# A helical minibinder against a thioredoxin domain-containing protein

The binder covered a surface of this thioredoxin domain-containing protein made of a short helix, neighbouring strand and loop residues, and a proline-rich stretch near the N-terminus.

Target sequence: MSTAPGAGAVGAPQAPGDLPRAVATAPGGVVVLAAEDLGAALGARATVVQFSSTFCTPCRRTRLVVEHALRSEPGVVHVELDVADHLALGERLDVTSTPTVLVLDVRGRVRRRAAGVPTLAQVRAALADATA

Starting binder sequence: NPQIEAAEQAYEDAQDYYGYVERALRRNERRAAGGDPKLEREVRDRKLYLRSMARRIRRMLRYLRELYRAAQ

Structure prediction before any mutation:
Amino acid sequence: MSTAPGAGAVGAPQAPGDLPRAVATAPGGVVVLAAEDLGAALGARATVVQFSSTFCTPCRRTRLVVEHALRSEPGVVHVELDVADHLALGERLDVTSTPTVLVLDVRGRVRRRAAGVPTLAQVRAALADATA
Amino acid sequence: NPQIEAAEQAYEDAQDYYGYVERALRRNERRAAGGDPKLEREVRDRKLYLRSMARRIRRMLRYLRELYRAAQ
């Protein structure tokens, strides 16, 4: 799902993007997740969190893309969460579709977020950012 | 039209997500009928989440209708 905040052009409707309640890109606002939030240890270098639902073909595709990227990334873990079992966390993070992918740095700070199936290049770029 | 196709997909994804969360909430409501106060609180709090999602879905539909109109 694409996000297009800000002023739209006259005559063209503004896309209703991801409307996070957290001001994820605002100055001073950083979303931080702990191992307790995930029910899993954070990776030594980064963590990829994936929100999924049952019988979700794009979630399976996302799992495959992420796991492929991680084959060359020691110390990075993939934590896949079924949103039905993590409703409070989904609300806190303003998840509105599955798959939704977050990339966390070593301190659990959310560096990148995407709705929908990411490309391999997008996952790799997010990991480079989170491990820098 | 790629813009319309993307908006249609996003709308459908949001509706599917809403349905998935609503079904999970209904299961918790049935369990909460047994008197578990933790589940009762969870159900109450998640109704607000569903309402927020419903508002977003209505905005997505409005946007999609505008795209259809603009494409005429």

The 72-residue binder met this surface with two helices. All structures and binding effects described here, however plausible, were computed rather than measured. Each mutant was made from the best design so far and compared with it.

## Helix 1 and its aromatic residues

Y20Q replaced a tyrosine that lay against target Ser53, Thr54, Asp82, Val83 and Ala84, hydrogen-bonding to Thr54 and Asp82. Predicted affinity was lower, and Tyr20 stayed. The mutant could not be placed reliably, perhaps because glutamine offered polar groups without the ring's broad packing surface.

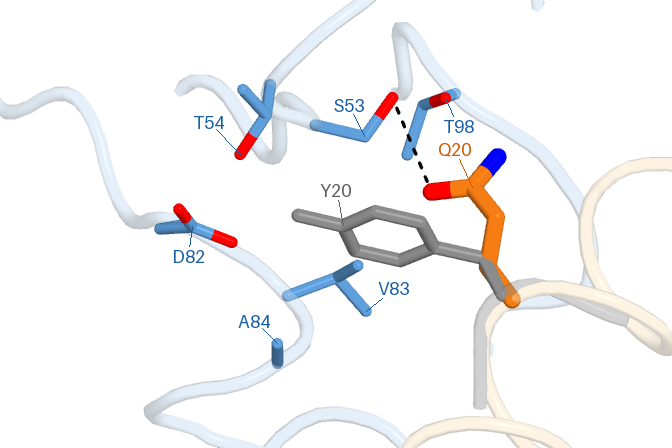
Y20Q near target Thr54, Asp82 and Ala84, with the old side chain gray, the new one orange and target residues blue. Throughout, dashed lines are the polar contacts of just the one model drawn; only those that persist from model to model count as bonds in the text.

Y17F removed the hydroxyl from a ring that touched target Val83 and Val95 through Thr98 and hydrogen-bonded to the Val95 backbone. The mutant outperformed the start in silico and was carried forward. Phenylalanine kept the same neighbours without the hydrogen bond, suggesting that the bond had not repaid the cost of taking the hydroxyl out of water.

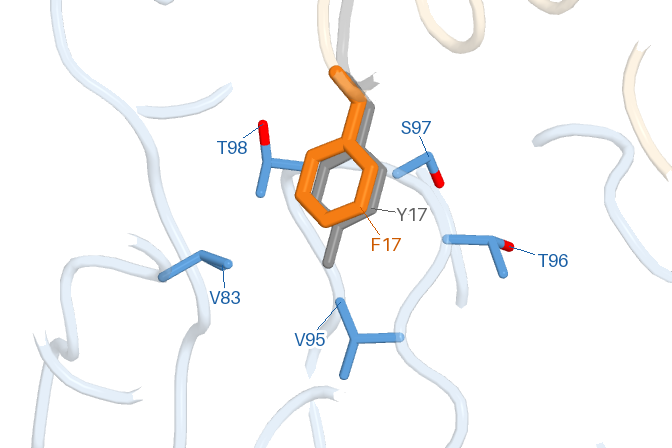
Y17F beside target Val83 and Val95 through Thr98.

## The middle of helix 2

R46W changed an arginine that rested on target Leu87 and Ala88 and formed a salt bridge with Glu91. By the model, this mutant was less likely to bind, and it was set aside. Tryptophan touched only Leu87; its rigid bulk may have fitted poorly against the target helix.

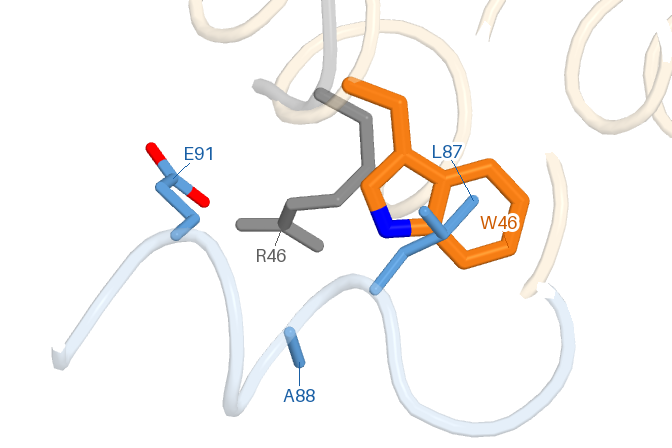
R46W beside target Leu87, Ala88 and Glu91.

M53L altered a methionine with no consistent target contact. Predicted affinity was higher, so the mutation was kept. Leucine reached target Thr96, and its branched, less flexible side chain probably settled more readily against the strand.

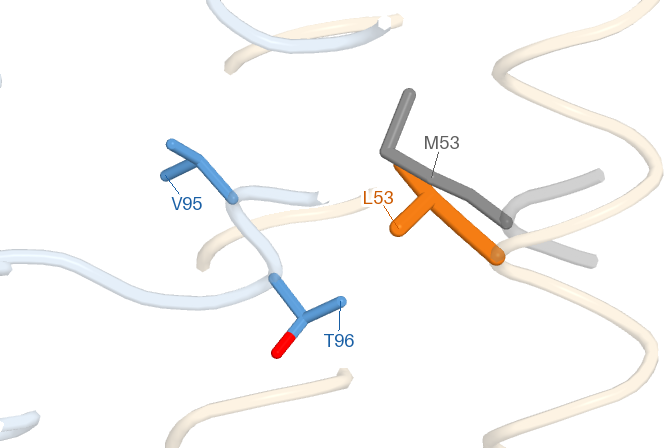
M53L near target Val95 and Thr96.

## The target's N-terminal loop

E66F put an aromatic ring in place of a glutamate that leaned on target Pro13. The mutant underperformed by a wide margin in silico and was dropped. Phe66 found no lasting partner, and the binder shifted. Its Tyr49 lost a hydrogen bond to the target Gly90 backbone, its Arg56 a salt bridge to target Asp18, and its Tyr63 the contact with Pro13. An exposed hydrophobic ring may have been unfavourable, though the size of the drop was not clearly explained.

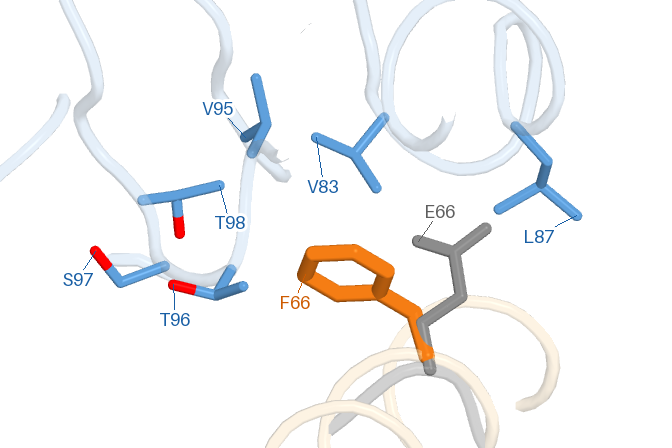
E66F, with the old binder laid onto the new pose and target Val83, Leu87 and Val95 through Thr98 drawn.

Y63V shortened a side chain that lay along target Pro13 through Pro16. Predicted affinity was about the same, and Tyr63 was retained. Valine made no steady contact, and in the shifted pose binder Arg56 left target Asp18 while binder Glu66 and Leu67 left Pro13. These loop contacts therefore seemed to contribute little.

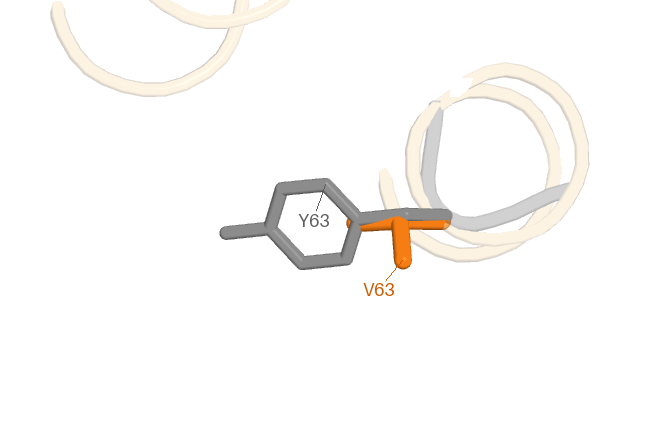
Y63V, with the old binder laid onto the new pose and no target residue near enough to draw.

## Facing the end of the target helix

R46A/Y49R changed both the arginine paired with target Glu91 and a tyrosine that packed against target Gly90 and Glu91 while hydrogen-bonding to the Gly90 and Val95 backbones. The model rated the pair far less likely to bind, and it was not adopted. No dependable pose emerged, and this mutant alone could not separate the two effects.

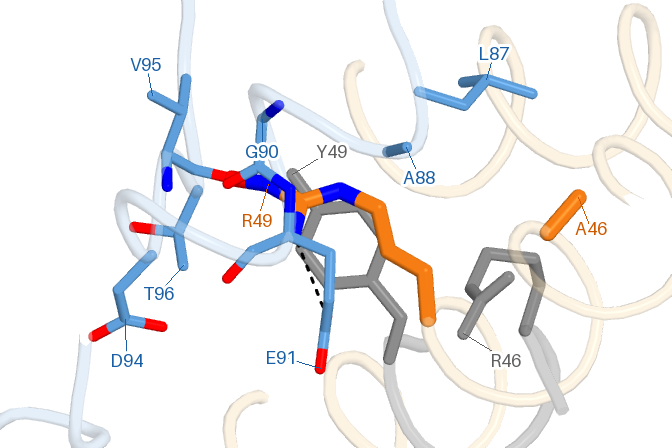
R46A/Y49R near target Leu87, Gly90, Glu91 and Val95.

Y49H exchanged that same tyrosine, with its bonds to the target backbone, for a smaller ring. Predicted affinity was much lower, so tyrosine stayed. The binder's placement became uncertain; histidine was plausibly too short and polar to reproduce both the packing and the hydrogen bonds.

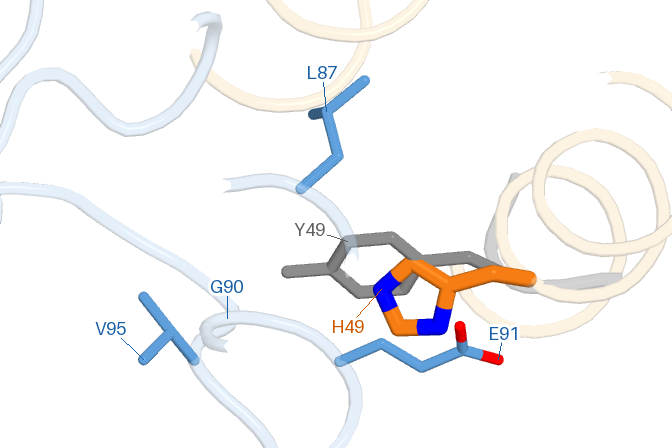
Y49H beside target Leu87, Gly90, Glu91 and Val95.

L48K/Y49L replaced a leucine that only grazed target Glu91, together with the tyrosine next to it. This mutant heavily underperformed in silico and was discarded. The binder sat in a different pose, with Leu49 on target Thr96 and Ser97 and Lys48 lacking a stable contact. Loss of the tyrosine was the likelier cause, given Y49H, although neither mutation was tested alone.

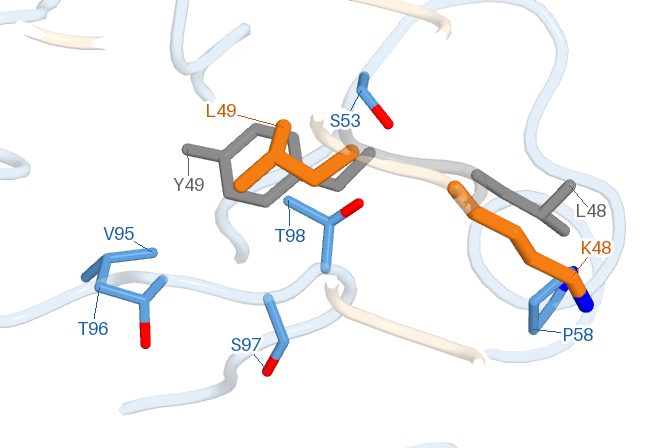
L48K/Y49L, with the old binder laid onto the new pose, near target Val95 through Thr98.

## Helix 1 and its nonpolar contacts

F17I substituted a branched aliphatic side chain for the ring lying on target Val83 and Val95 through Thr98. Binding became much less likely by the model, and Phe17 remained. No trustworthy complex was predicted, which suggested that this patch needed the reach and flat face of an aromatic ring.

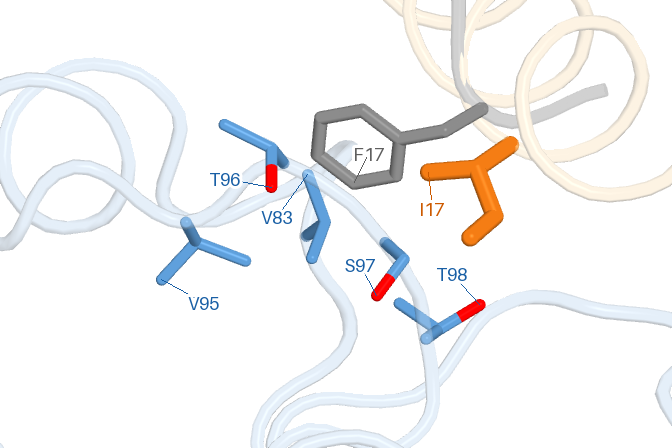
F17I, laid onto the earlier design's pose, beside target Val83 and Val95 through Thr98.

V21I added one carbon to a valine touching target Leu87. Predicted affinity was far lower, and valine was kept. Isoleucine contacted target Val83 as well as Leu87, so the contacts did not explain the loss; crowding was one possibility.

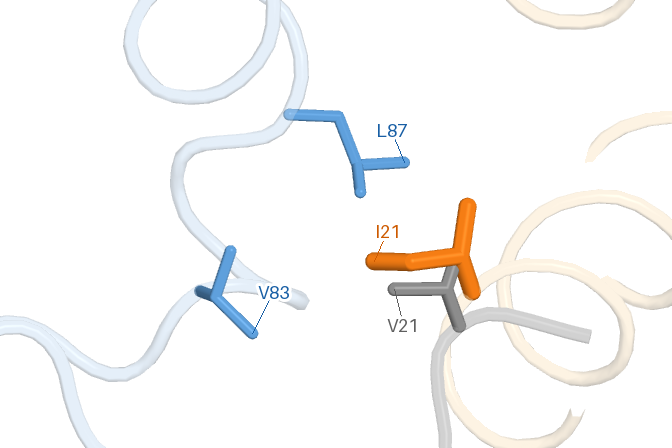
V21I beside target Val83 and Leu87.

## Helix 2 along the target helix and strand

R46A, now on its own, trimmed the arginine that touched target Leu87 and Ala88 and paired with Glu91. It outperformed the best design so far in silico and took its place. Alanine still touched Leu87, and the binder shifted so that its Tyr49 gained that residue while its Val21 lost it. The Tyr49 bond to target Gly90 and the salt bridge from binder Arg56 to target Asp94 also disappeared. A small side chain may have allowed a better seating than arginine or tryptophan. The result also pointed to Y49R as the likely liability in R46A/Y49R.

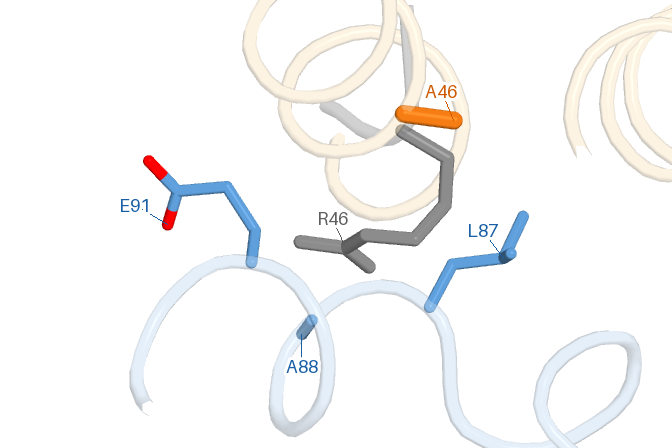
R46A beside target Leu87, Ala88 and Glu91.

S52W enlarged a serine that just brushed target Asp94. The mutant performed about equally in silico and was not carried forward. Tryptophan lay against target Asp94 and Thr96, while a shift passed the target Leu87 contact from binder Tyr49 back to Val21. Covering a charged residue with a ring apparently brought no net benefit.

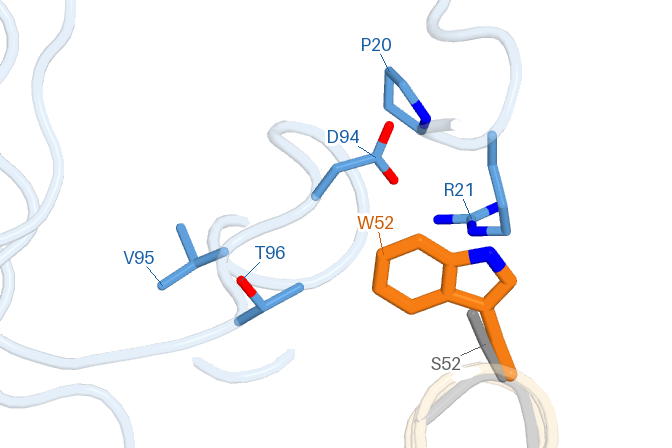
S52W, with the old binder laid onto the new pose, near target Arg21, Asp94 and Thr96.

L53F placed a ring where leucine met target Thr96. Predicted affinity was much lower, leaving Leu53 in place. Phenylalanine still touched Thr96, but the binder moved: its Arg56 regained target Asp94 and its Phe17 lost target Thr98. The extra bulk probably disturbed packing along the strand.

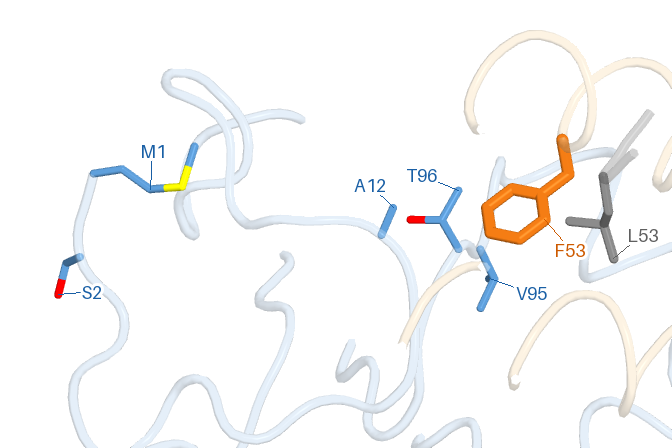
L53F near target Ala12, Val95 and Thr96.

D45A/S52R changed an aspartate resting on target Ala88 and the serine at the edge of target Asp94. By the model, this mutant was more likely to bind, and both mutations were kept. Ala45 stayed on Ala88, while Arg52 formed salt bridges with target Glu91 and Asp94 and a hydrogen bond to the Glu91 backbone, despite approaching the like-charged target Arg21. As the pose adjusted, binder Glu42 bonded to the target Leu87 and Ala88 backbones, and binder Leu48 settled against Glu91. A better charge match to this acidic patch was a reasonable explanation, but either mutation could have contributed.

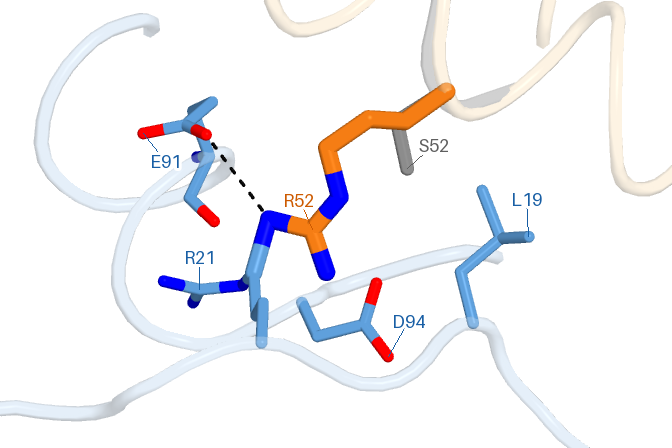
S52R, with the old binder laid onto the new pose, near target Arg21, Glu91 and Asp94.

Y49A removed a ring that by then touched target Val83, Leu87, Gly90, Glu91 and Val95, with a hydrogen bond to the Val95 backbone. The mutant underperformed in silico and was set aside. Alanine scarcely reached Glu91, and although binder Val21 regained Leu87, that presumably could not make up for the vacated space.

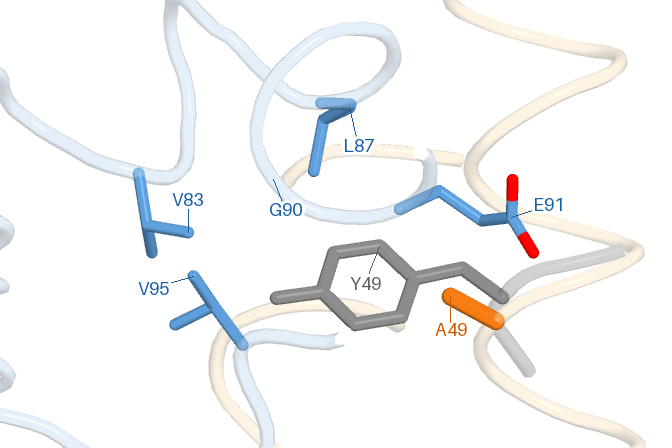
Y49A among target Val83, Leu87, Gly90, Glu91 and Val95.

## The backbone of the N-terminal loop

R59V/Y63M replaced an arginine hydrogen-bonded to the target Gly17 backbone and a tyrosine that lined target Pro13 through Pro16 and bonded to the Pro13 backbone. Predicted affinity was essentially unchanged, and the pair was not retained. Neither new residue held a steady contact, and binder Arg56 and Leu67 lost target Asp18 and Pro13, respectively. The loop again appeared to add little, possibly because it is flexible.

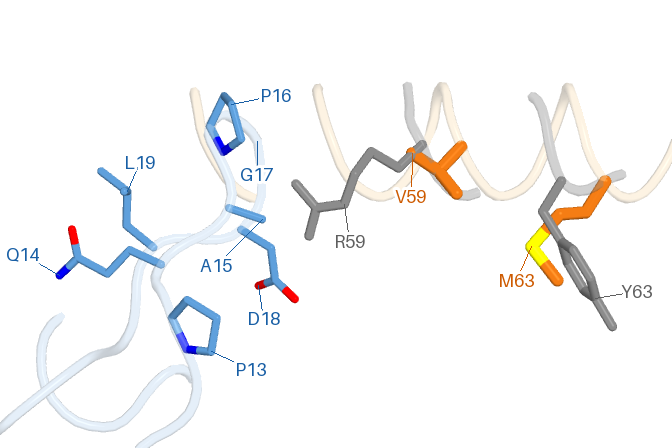
R59V/Y63M along target Pro13 through Leu19.

## The whole interface

The best design overall carried Y17F/D45A/R46A/S52R/M53L, and its predicted affinity was far higher than that of the start. Its interface was modelled with confidence.

Final binder sequence: NPQIEAAEQAYEDAQDFYGYVERALRRNERRAAGGDPKLEREVRAAKLYLRRLARRIRRMLRYLRELYRAAQ

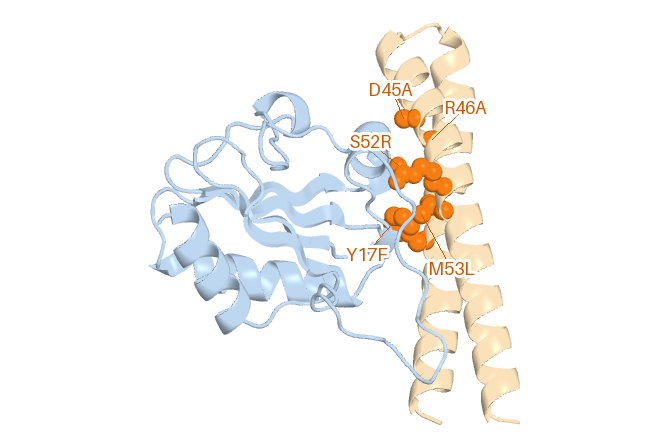
The final complex, with the target pale blue, the binder pale orange and side chains that differ from the start as orange spheres.

The predictions favoured an interface carried by three aromatic binder residues: phenylalanine at 17 against target Val83 and Val95 through Thr98, tyrosine at 20 bonding to target Thr54 and Asp82, and tyrosine at 49 reaching from the target helix to the Val95 backbone. Around them, the model preferred compact nonpolar side chains, namely valine at 21, alanine at 46 and leucine at 53. Arginine at 52 together with alanine at 45 suited the surface around target Glu91 and Asp94.

The predictions argued against shrinking the aromatic rings or replacing them with non-aromatic side chains, adding bulk at binder positions 21, 46 or 53, and placing phenylalanine at 66. Contacts from binder positions 59 and 63 to the target's N-terminal loop could be given up at little predicted cost.